# Nanobody edits at the surface of a DUF3037 protein

The target was a DUF3037 domain-containing protein from the Terrabacteria group, possibly represented by a single domain. Its site combined helical surfaces with adjoining loops and presented both hydrophobic and charged side chains.

Target sequence: MPYEYAVIRIVPRVERGERVNAGVVLFCRGRRFVGVALGLEPHHRDVLRILDPGIDLDRVQARLEAMRAVAAGESTAGPLAALGPAERFRWLVAPGSTVIQPSAVHAGRCLDPTATLAALYRSLASSLDVPAPRDATVP

Starting nanobody (VHH) sequence: QVQLQESGGGLVQPGGSLRLSCAASGSTVSTNDVGWYRQAPGKQREPVAISLANGVLLYAEPVKGRFTISRDNAQNKVYLQMNSLKPEDTAVYYCWLLRRDILEQSWGQGTQVTVSS

Predicted complex (target, then binder):
Amino acid sequence: MPYEYAVIRIVPRVERGERVNAGVVLFCRGRRFVGVALGLEPHHRDVLRILDPGIDLDRVQARLEAMRAVAAGESTAGPLAALGPAERFRWLVAPGSTVIQPSAVHAGRCLDPTATLAALYRSLASSLDVPAPRDATVP
Amino acid sequence: QVQLQESGGGLVQPGGSLRLSCAASGSTVSTNDVGWYRQAPGKQREPVAISLANGVLLYAEPVKGRFTISRDNAQNKVYLQMNSLKPEDTAVYYCWLLRRDILEQSWGQGTQVTVSS
């Protein structure tokens, strides 16, 4: 099944252009599927505070929750929930504010869009393991 | 306190045309998502056409090819050109604006469009 996705990025200070990946939105037309995987995990919060010590993370979280509700078509998302799946996806991937900026849309193929969404989130947006030191012999 | 004021509604025969206008104040059209919803008697309010801040246009299936949404950023207005009107287009049409950064939605008071012979 063809699918499309974008990475959801938090841009704490637009003038600086620094971006933190915090989610993925995925659309699969053949399944009428729109889904998001979003998070402000501890590492997201730590990095964002370093980049902008004054950032309002509660407000960022509320906006991410609103995006989840639109993707799900929940009535709590108000009039946007009445859009069809393709239109909800197009709204979700369009930049409407400077703090949350989706990436370009990418394409792929999958058997299970739910599993694919989870895998993309783990790869692109989830917490990072601390890598082992690359050159432990450095004097 | 965004305020939206619609105009241009009225009575028109099937096959005719109307142009709705929405004047916005308290926020700019150019930086927001804007659009038109409609509500027919006994039905829920439904999307008609939405113009996203980035220029992407979304249309409901029943109006594709017949309706065109546009903006005038200099005058802070949104338009809906409605062609080939049908009786099923009869509804109150509402201007809508979303300030995506604060998730605030604003609605106009509505303008009646009636399509009948």
């Amino acid at each position: 099944m063809p699918y499309e996705y974008a990475v959801i990025r938090i841009v704490p200070r637009v003038e600086r252009g620094e971006r933190v990946n915090a989610g993925v939105v995925l659309f699969c037309r053949g399944r009428r599927f729109v889904g998001v995987a979003l998070g402000l995990e501890p590492h997201h919060r730590d990095v964002l505070r370093i980049l902008d010590p004054g950032i309002d993370l509660d407000r960022v979280q509320a906006r991410l929750e609103a995006m989840r509700a639109v993707a799900a078509g929940e009535s709590t998302a108000g009039p946007l929930a009445a859009l069809g799946p393709a239109e909800r996806f197009r709204w979700l991937v369009a930049p409407g504010s400077t703090v949350i900026q989706p990436s370009a849309v990418h394409a792929g193929r999958c058997l299970d869009p739910t599993a694919t969404l989870a895998a993309l989130y783990r790869s692109l947006a989830s917490s990072l393991d601390v890598p082992a030191p690359r050159d432990a012999t450095v004097p | 306190q965004v305020q939206l004021q619609e105009s241009g509604g009225g009575l028109v025969q099937p096959g005719g045309s109307l142009r709705l206008s929405c004047a916005a104040s308290g926020s700019t059209v150019s930086t927001n998502d804007v659009g038109w919803y409609r509500q027919a008697p006994g039905k829920q309010r439904e999307p008609v056409a939405i113009s996203l801040a980035n220029g992407v246009l979304l249309y409901a299936e029943p109006v594709k090819g017949r309706f065109t949404i546009s903006r005038d950023n200099a005058q802070n207005k949104v338009y809906l050109q409605m062609n080939s009107l049908k009786p099923e287009d009869t509804a109150v049409y509402y201007c809508w604006l979303l300030r995506r950064d604060i998730l605030e939605q604003s609605w106009g008071q509505g303008t009646q469009v009636t399509v009948s012979s």

All structures and binding effects described here were computed, not measured. Numbering is sequential along each chain and follows no antibody scheme. Residues belong to the binder unless assigned to the target, and CDR1 to CDR3 are its recognition loops. Each step applied script-chosen edits to the reference, the best design so far, and edits were carried forward only when the variant replaced it.

## The CDR loops and the face around target Trp91

Step 1 combined p.Asp33Val and p.Leu58Val. Asp33 in CDR1 had hydrogen-bonded to target Trp91, and Leu58 in CDR2 had rested against target Glu87 and Arg90. The model predicted greatly impaired binding. The variant could not be placed reliably, perhaps because valine could neither form the hydrogen bond nor match the reach of leucine.

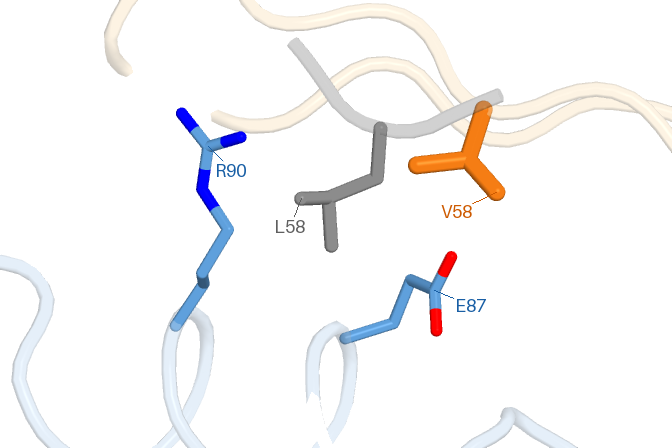
The p.Leu58Val edit beside target Glu87 and Arg90, with the old side chain gray, the new one orange and target residues blue. The close-ups each come from a single predicted structure, whose polar contacts are dashed; the text goes by what most predictions agree on, which may be fewer bonds.

Step 2 introduced p.Asp33Leu, p.Leu52Ile and p.Leu103Phe. Asp33 and CDR2 residue Leu52 had both engaged target Trp91, while Leu103 in CDR3 had touched target Arg63 and Ala66. These edits seemed to diminish predicted affinity sharply. No dependable complex emerged. Disturbing the partners of target Trp91 was a plausible cause, although no edit was tested alone.

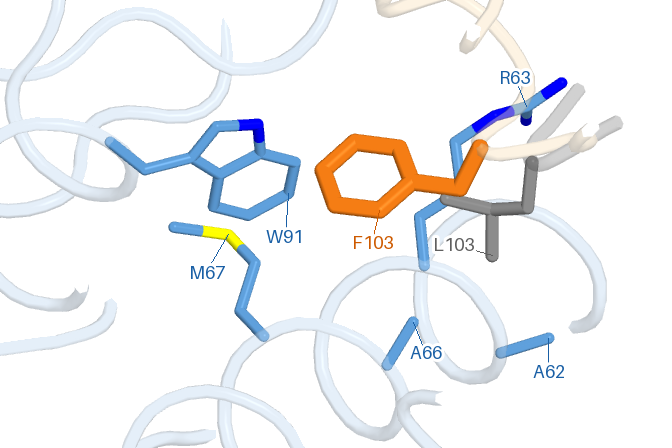
The p.Leu103Phe edit near target Arg63, Ala66 and Trp91.

Step 3 comprised p.Val29Ile in CDR1 with p.Glu104Arg and p.Gln105Arg in CDR3. Only Gln105 had made a steady contact, against target Pro79. With these edits, the binder was predicted to rank far below the reference. Its position was uncertain, but the added positive charge may have suited an arginine-bearing site poorly.

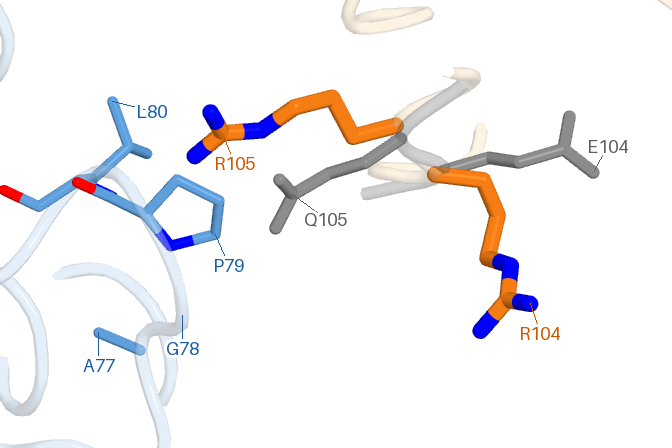
The p.Gln105Arg and p.Glu104Arg edits, laid onto the earlier design's pose, near target Ala77 to Leu80.

Step 4 made p.Thr31Tyr in CDR1 and p.Trp96Ile and p.Arg100Ser in CDR3. Thr31 had lacked a steady partner, and Trp96 had touched target Leu80. Arg100 had hydrogen-bonded to the target backbone at Trp91 and Ala94 and lain against target Trp91 and Gly96. The computed effect on binding was negative. No trustworthy arrangement was found, though serine was probably too short to replace arginine's bonds.

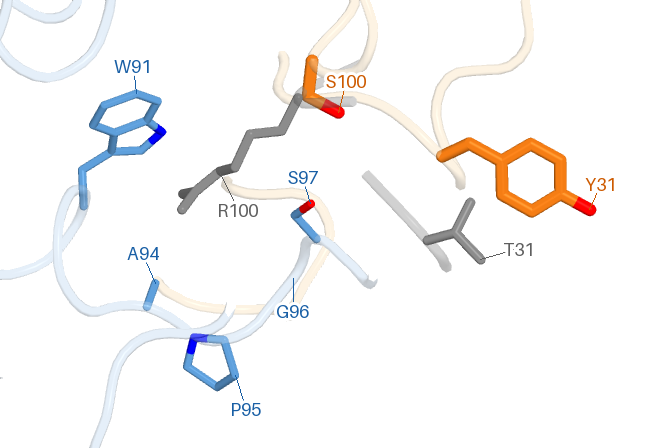
The p.Arg100Ser and p.Thr31Tyr edits near target Trp91 and Ala94 to Ser97.

Step 5 paired p.Asn54Ser in CDR2 with p.Leu103Phe. Asn54 had touched target Pro95, and Leu103 target Arg63 and Ala66. In the model, the variant looked like a better binder than the reference, and replaced it. Ser54 kept the proline contact, while Phe103 lay among target Ala66, Val70, Leu80 and Trp91. The larger ring probably filled this hydrophobic patch more fully, although Ser54 may also have contributed.

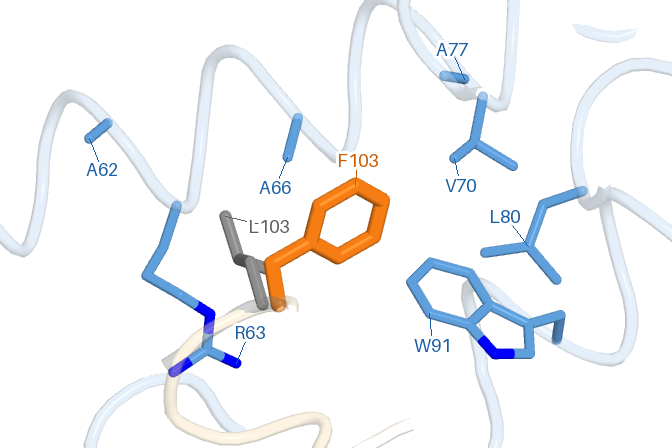
The p.Leu103Phe edit among target Ala66, Val70, Leu80 and Trp91.

Step 6 combined p.Leu52Phe with the reversion p.Phe103Leu. Leu52 had leaned on target Trp91, and Phe103 had occupied the hydrophobic patch. The computed verdict was strong destabilization of binding. The complex was poorly defined; crowding at position 52 may have compounded the loss of the ring at 103.

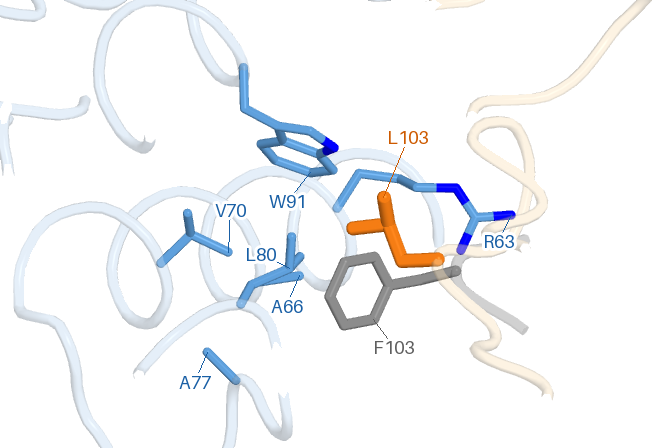
The p.Phe103Leu edit among target Ala66, Val70, Leu80 and Trp91.

## CDR2, CDR3 and the target's arginines

Step 7 introduced p.Trp96Phe and p.Asp101Tyr in CDR3. Trp96 had covered target Pro79 and Leu80, and the Asp101 backbone had hydrogen-bonded to target Arg63. The model predicted impaired binding. Tyr101 kept that bond and reached target Val99, but Phe96 touched only target Pro79. The smaller ring at 96, or the loss of negative charge beside target Arg63, may have outweighed the new contact.

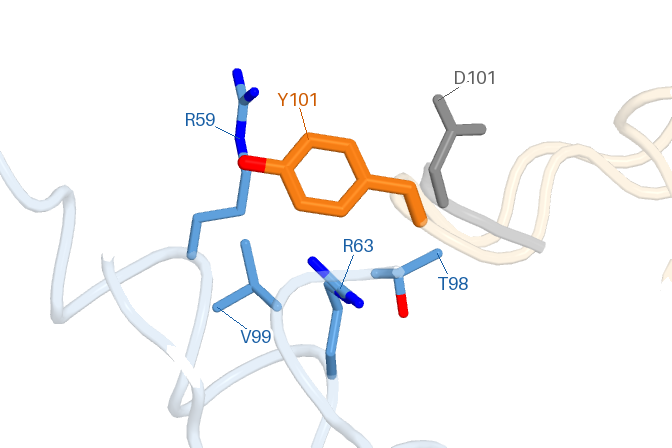
The p.Asp101Tyr edit near target Arg59, Arg63, Thr98 and Val99.

Step 8 made p.Asp33Gly and p.Leu52Gly, at residues that had offered target Trp91 a hydrogen bond and a nonpolar surface, respectively. The pair seemed to diminish computed affinity greatly. The binder had no well-defined placement. Glycine lacks a side chain, so the edits presumably left the target tryptophan less enclosed and may have loosened both loops.

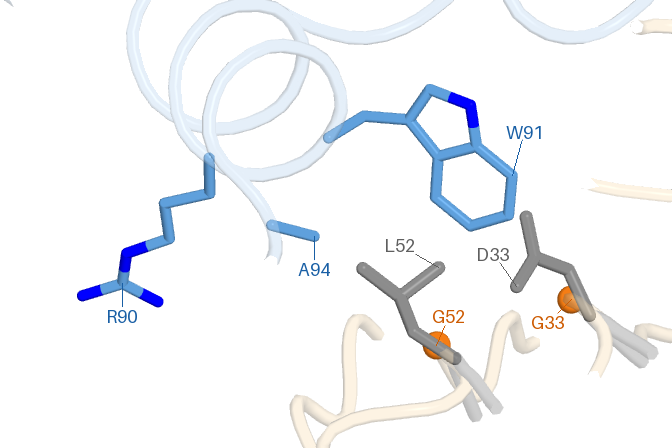
The p.Leu52Gly and p.Asp33Gly edits near target Arg90, Trp91 and Ala94.

Step 9 comprised p.Val56Gly, p.Arg100Ile and p.Phe103Leu. Val56 in CDR2 had grazed target Arg90, Arg100 had bonded to target Arg63 and Trp91, and Phe103 had occupied the hydrophobic patch. The binder's predicted rank fell far below the reference. Gly56 had no steady partner, Ile100 kept only its backbone bond to target Arg63, and Leu103 touched target Arg63 and Trp91. Leu52 also lost target Trp91, and Trp96 lost target Pro79, suggesting that the disruption spread beyond the edited positions.

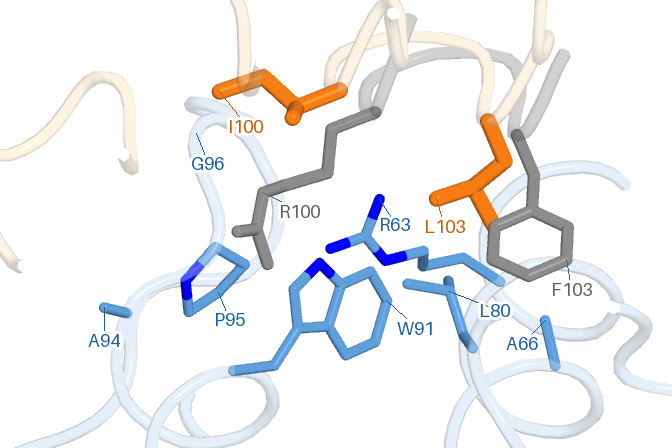
The p.Phe103Leu and p.Arg100Ile edits near target Arg63, Ala66, Leu80 and Trp91.

Step 10 combined p.Tyr59Ile, p.Arg100His and p.Phe103Trp. Tyr59 in CDR2 had only brushed target Glu87, whereas Arg100 and Phe103 had both lain against target Trp91. The predicted effect on binding was strongly negative. No reliable geometry was obtained, but histidine may have fallen short of the target backbone, and tryptophan may have overfilled the patch.

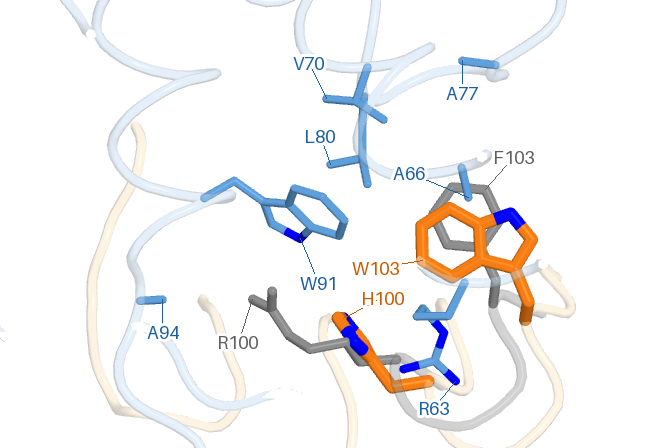
The p.Phe103Trp and p.Arg100His edits near target Arg63, Val70, Leu80 and Trp91.

Step 11 paired p.Leu57Asp in CDR2 with p.Leu98Val in CDR3. The Leu57 backbone had hydrogen-bonded to target Arg90, and Leu98 had touched target Trp91. As modelled, the variant looked like a much worse binder than the reference. It could not be positioned with confidence. Valine may have been too short to reach the target tryptophan, and adding an acid near target Arg90 brought no evident rescue.

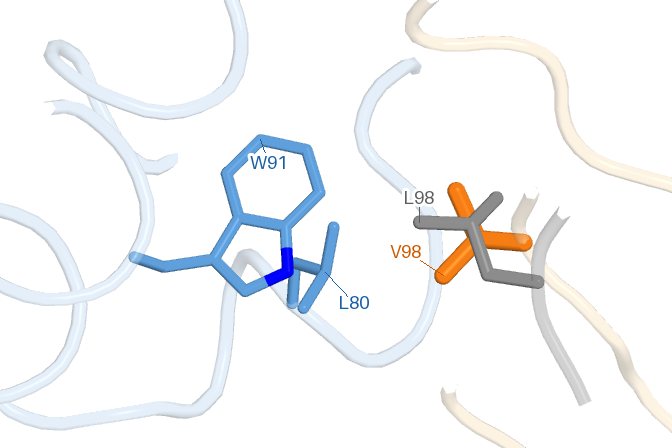
The p.Leu98Val edit beside target Leu80 and Trp91.

Step 12 introduced p.Leu58Met and p.Asp101Glu. Leu58 had touched target Arg90, and Asp101 had engaged target Arg63 through its own backbone. The computed verdict was stabilization of binding, and the variant became the reference. Met58 spanned target Glu87 and Arg90, and Arg100 gained contact with target Gly96. Glu101 kept the backbone bond, added a salt bridge to target Arg63, and hydrogen-bonded to target Ser97 and the backbone of target Thr98. Its extra methylene probably brought the carboxylate within reach of these partners, although methionine may have shared in the gain.

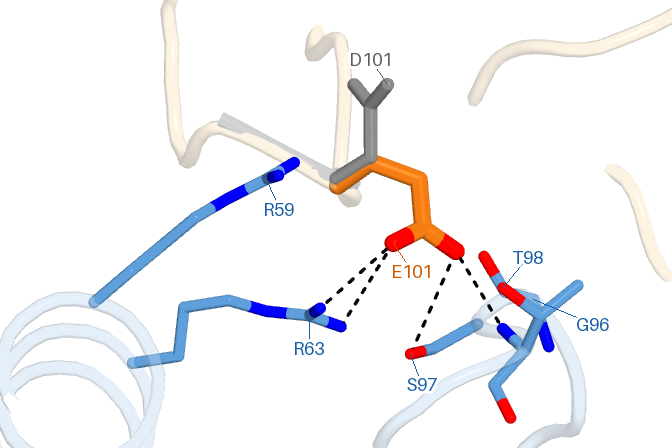
The p.Asp101Glu edit near target Arg63, Ser97 and Thr98.

## The target's Pro79 loop and neighboring surfaces

Step 13 made p.Met58Leu and p.Gln105Arg. Met58 had lain along target Glu87 and Arg90, while Gln105 had touched target Pro79 and hydrogen-bonded to the backbone of target Ala77. The model predicted severely impaired binding. As in step 3, a variant carrying Arg105 had no dependable placement, hinting that a charge suited this loop poorly, though the reversion at 58 could also have mattered.

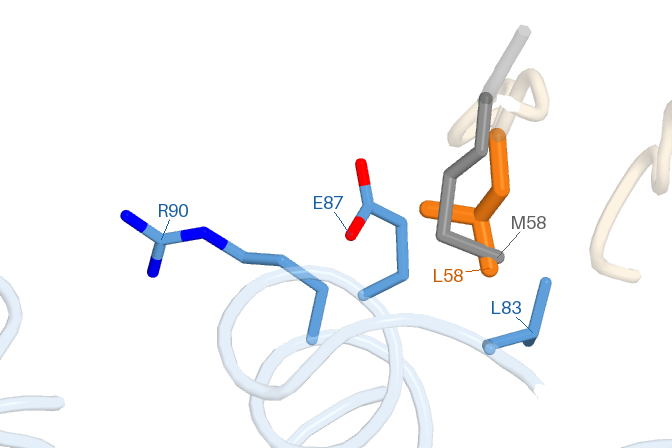
The p.Met58Leu edit near target Leu83, Glu87 and Arg90.

Step 14 comprised p.Ala53Ser, p.Leu57Ile and p.Gln105Trp. Ala53 in CDR2 had made no steady contact, the Leu57 backbone had bonded to target Arg90, and Gln105 had engaged target Ala77 and Pro79. The edits seemed to enhance predicted affinity, and all entered the reference. Trp105 lay across target Ala77, Gly78 and Pro79. Ser53 found no steady partner, Ile57 merely grazed target Arg90, and Arg100 lost target Gly96. Broad contact between the indole ring and the loop plausibly outweighed the lost hydrogen bonds, although its contribution was not isolated.

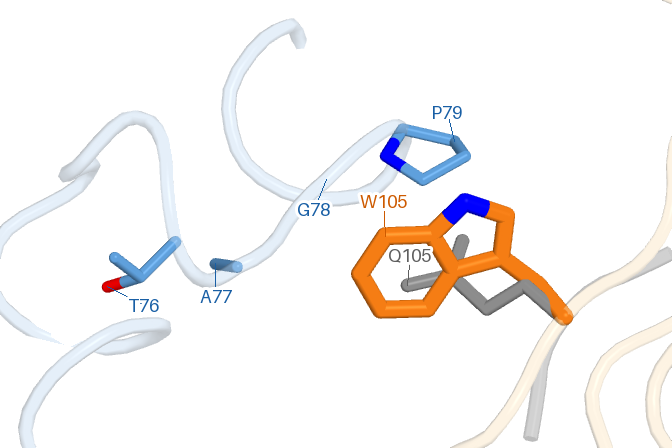
The p.Gln105Trp edit beside target Thr76 to Pro79.

Step 15 combined p.Phe103Leu and p.Trp105Tyr. Phe103 had touched target Ala66, Val70, Ala77, Leu80 and Trp91, and Trp105 had covered target Ala77 to Pro79. The binder was predicted to rank far below the reference. Leu103 retained only target Ala66 and Trp91. Tyr105 lay along target Gly78 to Leu80 and hydrogen-bonded to the target backbone at Ala77 and Leu80. These new bonds apparently could not compensate for the smaller nonpolar surfaces.

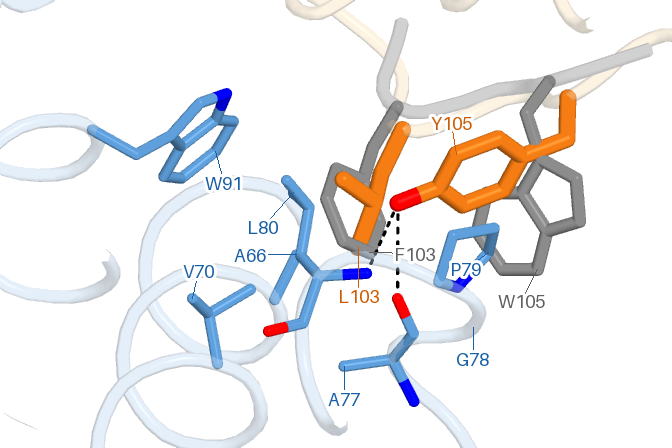
The p.Phe103Leu and p.Trp105Tyr edits near target Val70, Ala77 to Leu80, and Trp91.

Step 16 made p.Phe103Tyr and p.Trp105Leu, at the residues that had covered the hydrophobic patch and the loop. The computed effect on binding was strongly negative. Tyr103 bonded to the backbone of target Ala77 but lost target Leu80, and Leu105 touched only target Pro79. Arg100 exchanged its bond to target Arg63 for contacts with target Ala94 and Gly96. Reduced loop coverage and a hydroxyl in nonpolar surroundings were both plausible causes.

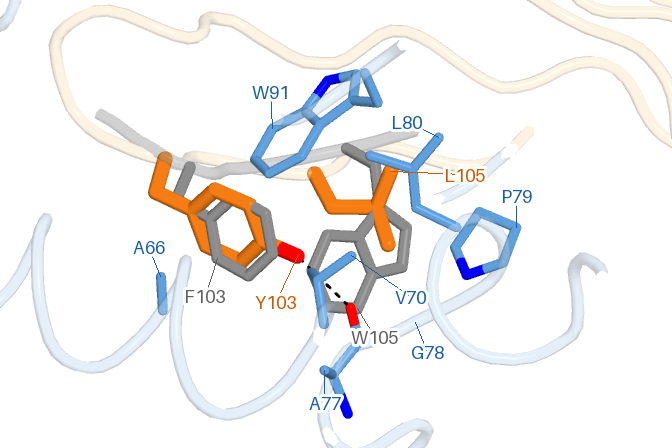
The p.Phe103Tyr and p.Trp105Leu edits near target Ala66, Val70, Ala77 to Leu80, and Trp91.

Step 17 paired p.Leu98Val with p.Arg100Leu. Both old residues had rested on target Trp91, and Arg100 had also bonded to that residue's backbone and to target Arg63. The modelled variant looked like a far worse binder than the reference. Val98 touched target Pro79 instead, and Leu100 kept only its backbone bond to target Arg63. Glu101 gained a salt bridge to target Arg59 and Trp105 reached target Thr76, but Pro47, Ser54 and the Glu101 backbone lost contacts. Releasing target Trp91 probably cost more than the rearrangement recovered.

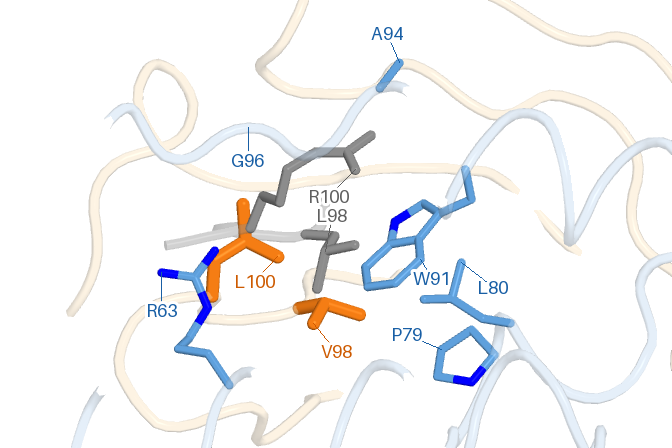
The p.Arg100Leu and p.Leu98Val edits near target Arg63, Pro79 and Trp91.

Step 18 introduced p.Met58Leu and p.Ile102Thr. Met58 had spanned target Glu87 and Arg90, while Ile102 in CDR3 had only skimmed target Arg59 and Arg63. The predicted verdict was strong destabilization of binding. Leu58 moved to target Leu83, and Thr102 grazed target Arg63. Ile50 gained target Pro79, but Tyr37 lost its hydrogen bond there, Pro47 lost target Leu83, and Ser54 lost target Pro95. These scattered changes suggested a shift of the whole binder.

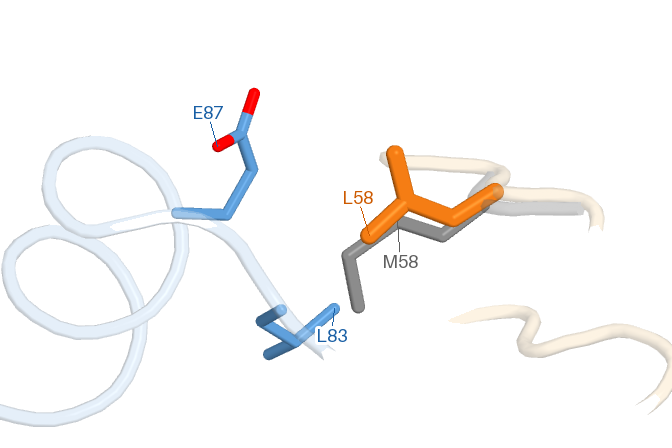
The p.Met58Leu edit near target Leu83 and Glu87, with the old binder laid onto the new pose.

## The interface as a whole

The best design arose in step 14 and carried p.Ala53Ser, p.Asn54Ser, p.Leu57Ile, p.Leu58Met, p.Asp101Glu, p.Leu103Phe and p.Gln105Trp. It was predicted to bind far better than the starting nanobody, and its interface was modelled with confidence.

Final sequence: QVQLQESGGGLVQPGGSLRLSCAASGSTVSTNDVGWYRQAPGKQREPVAISLSSGVIMYAEPVKGRFTISRDNAQNKVYLQMNSLKPEDTAVYYCWLLRREIFEWSWGQGTQVTVSS

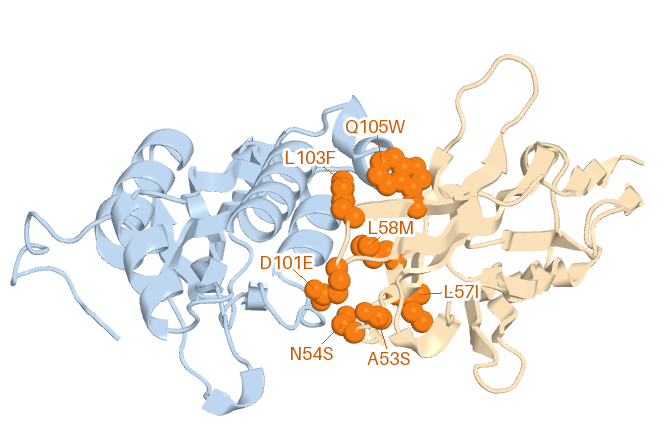
The whole final complex, with the target pale blue, the binder pale orange and side chains that differ from the start as orange spheres.

The predictions favored a binder that surrounded target Trp91, with hydrogen bonds from Asp33 and Arg100 and nonpolar contact from Leu52 and Leu98. They also favored phenylalanine at 103 for the hydrophobic patch, tryptophan at 105 across target Ala77 to Pro79, a long acidic side chain at 101 for target Arg63 and Ser97, and flexible methionine at 58 along target Glu87 and Arg90. Trp96 and the unedited Tyr37, Pro47, Ile50 and Trp107 supported the target stretch from Pro79 to Leu83, while Ser54 touched target Pro95.

The predictions disfavored variants that replaced Asp33, Leu52, Leu98 or Arg100, shrank Trp96, put arginine at 105, or exchanged Phe103 or Trp105 even for other aromatic residues. Added hydrogen bonds did not rescue the variants that gave up those two rings. Because every step combined edits, these preferences were inferred from combinations and were not established position by position.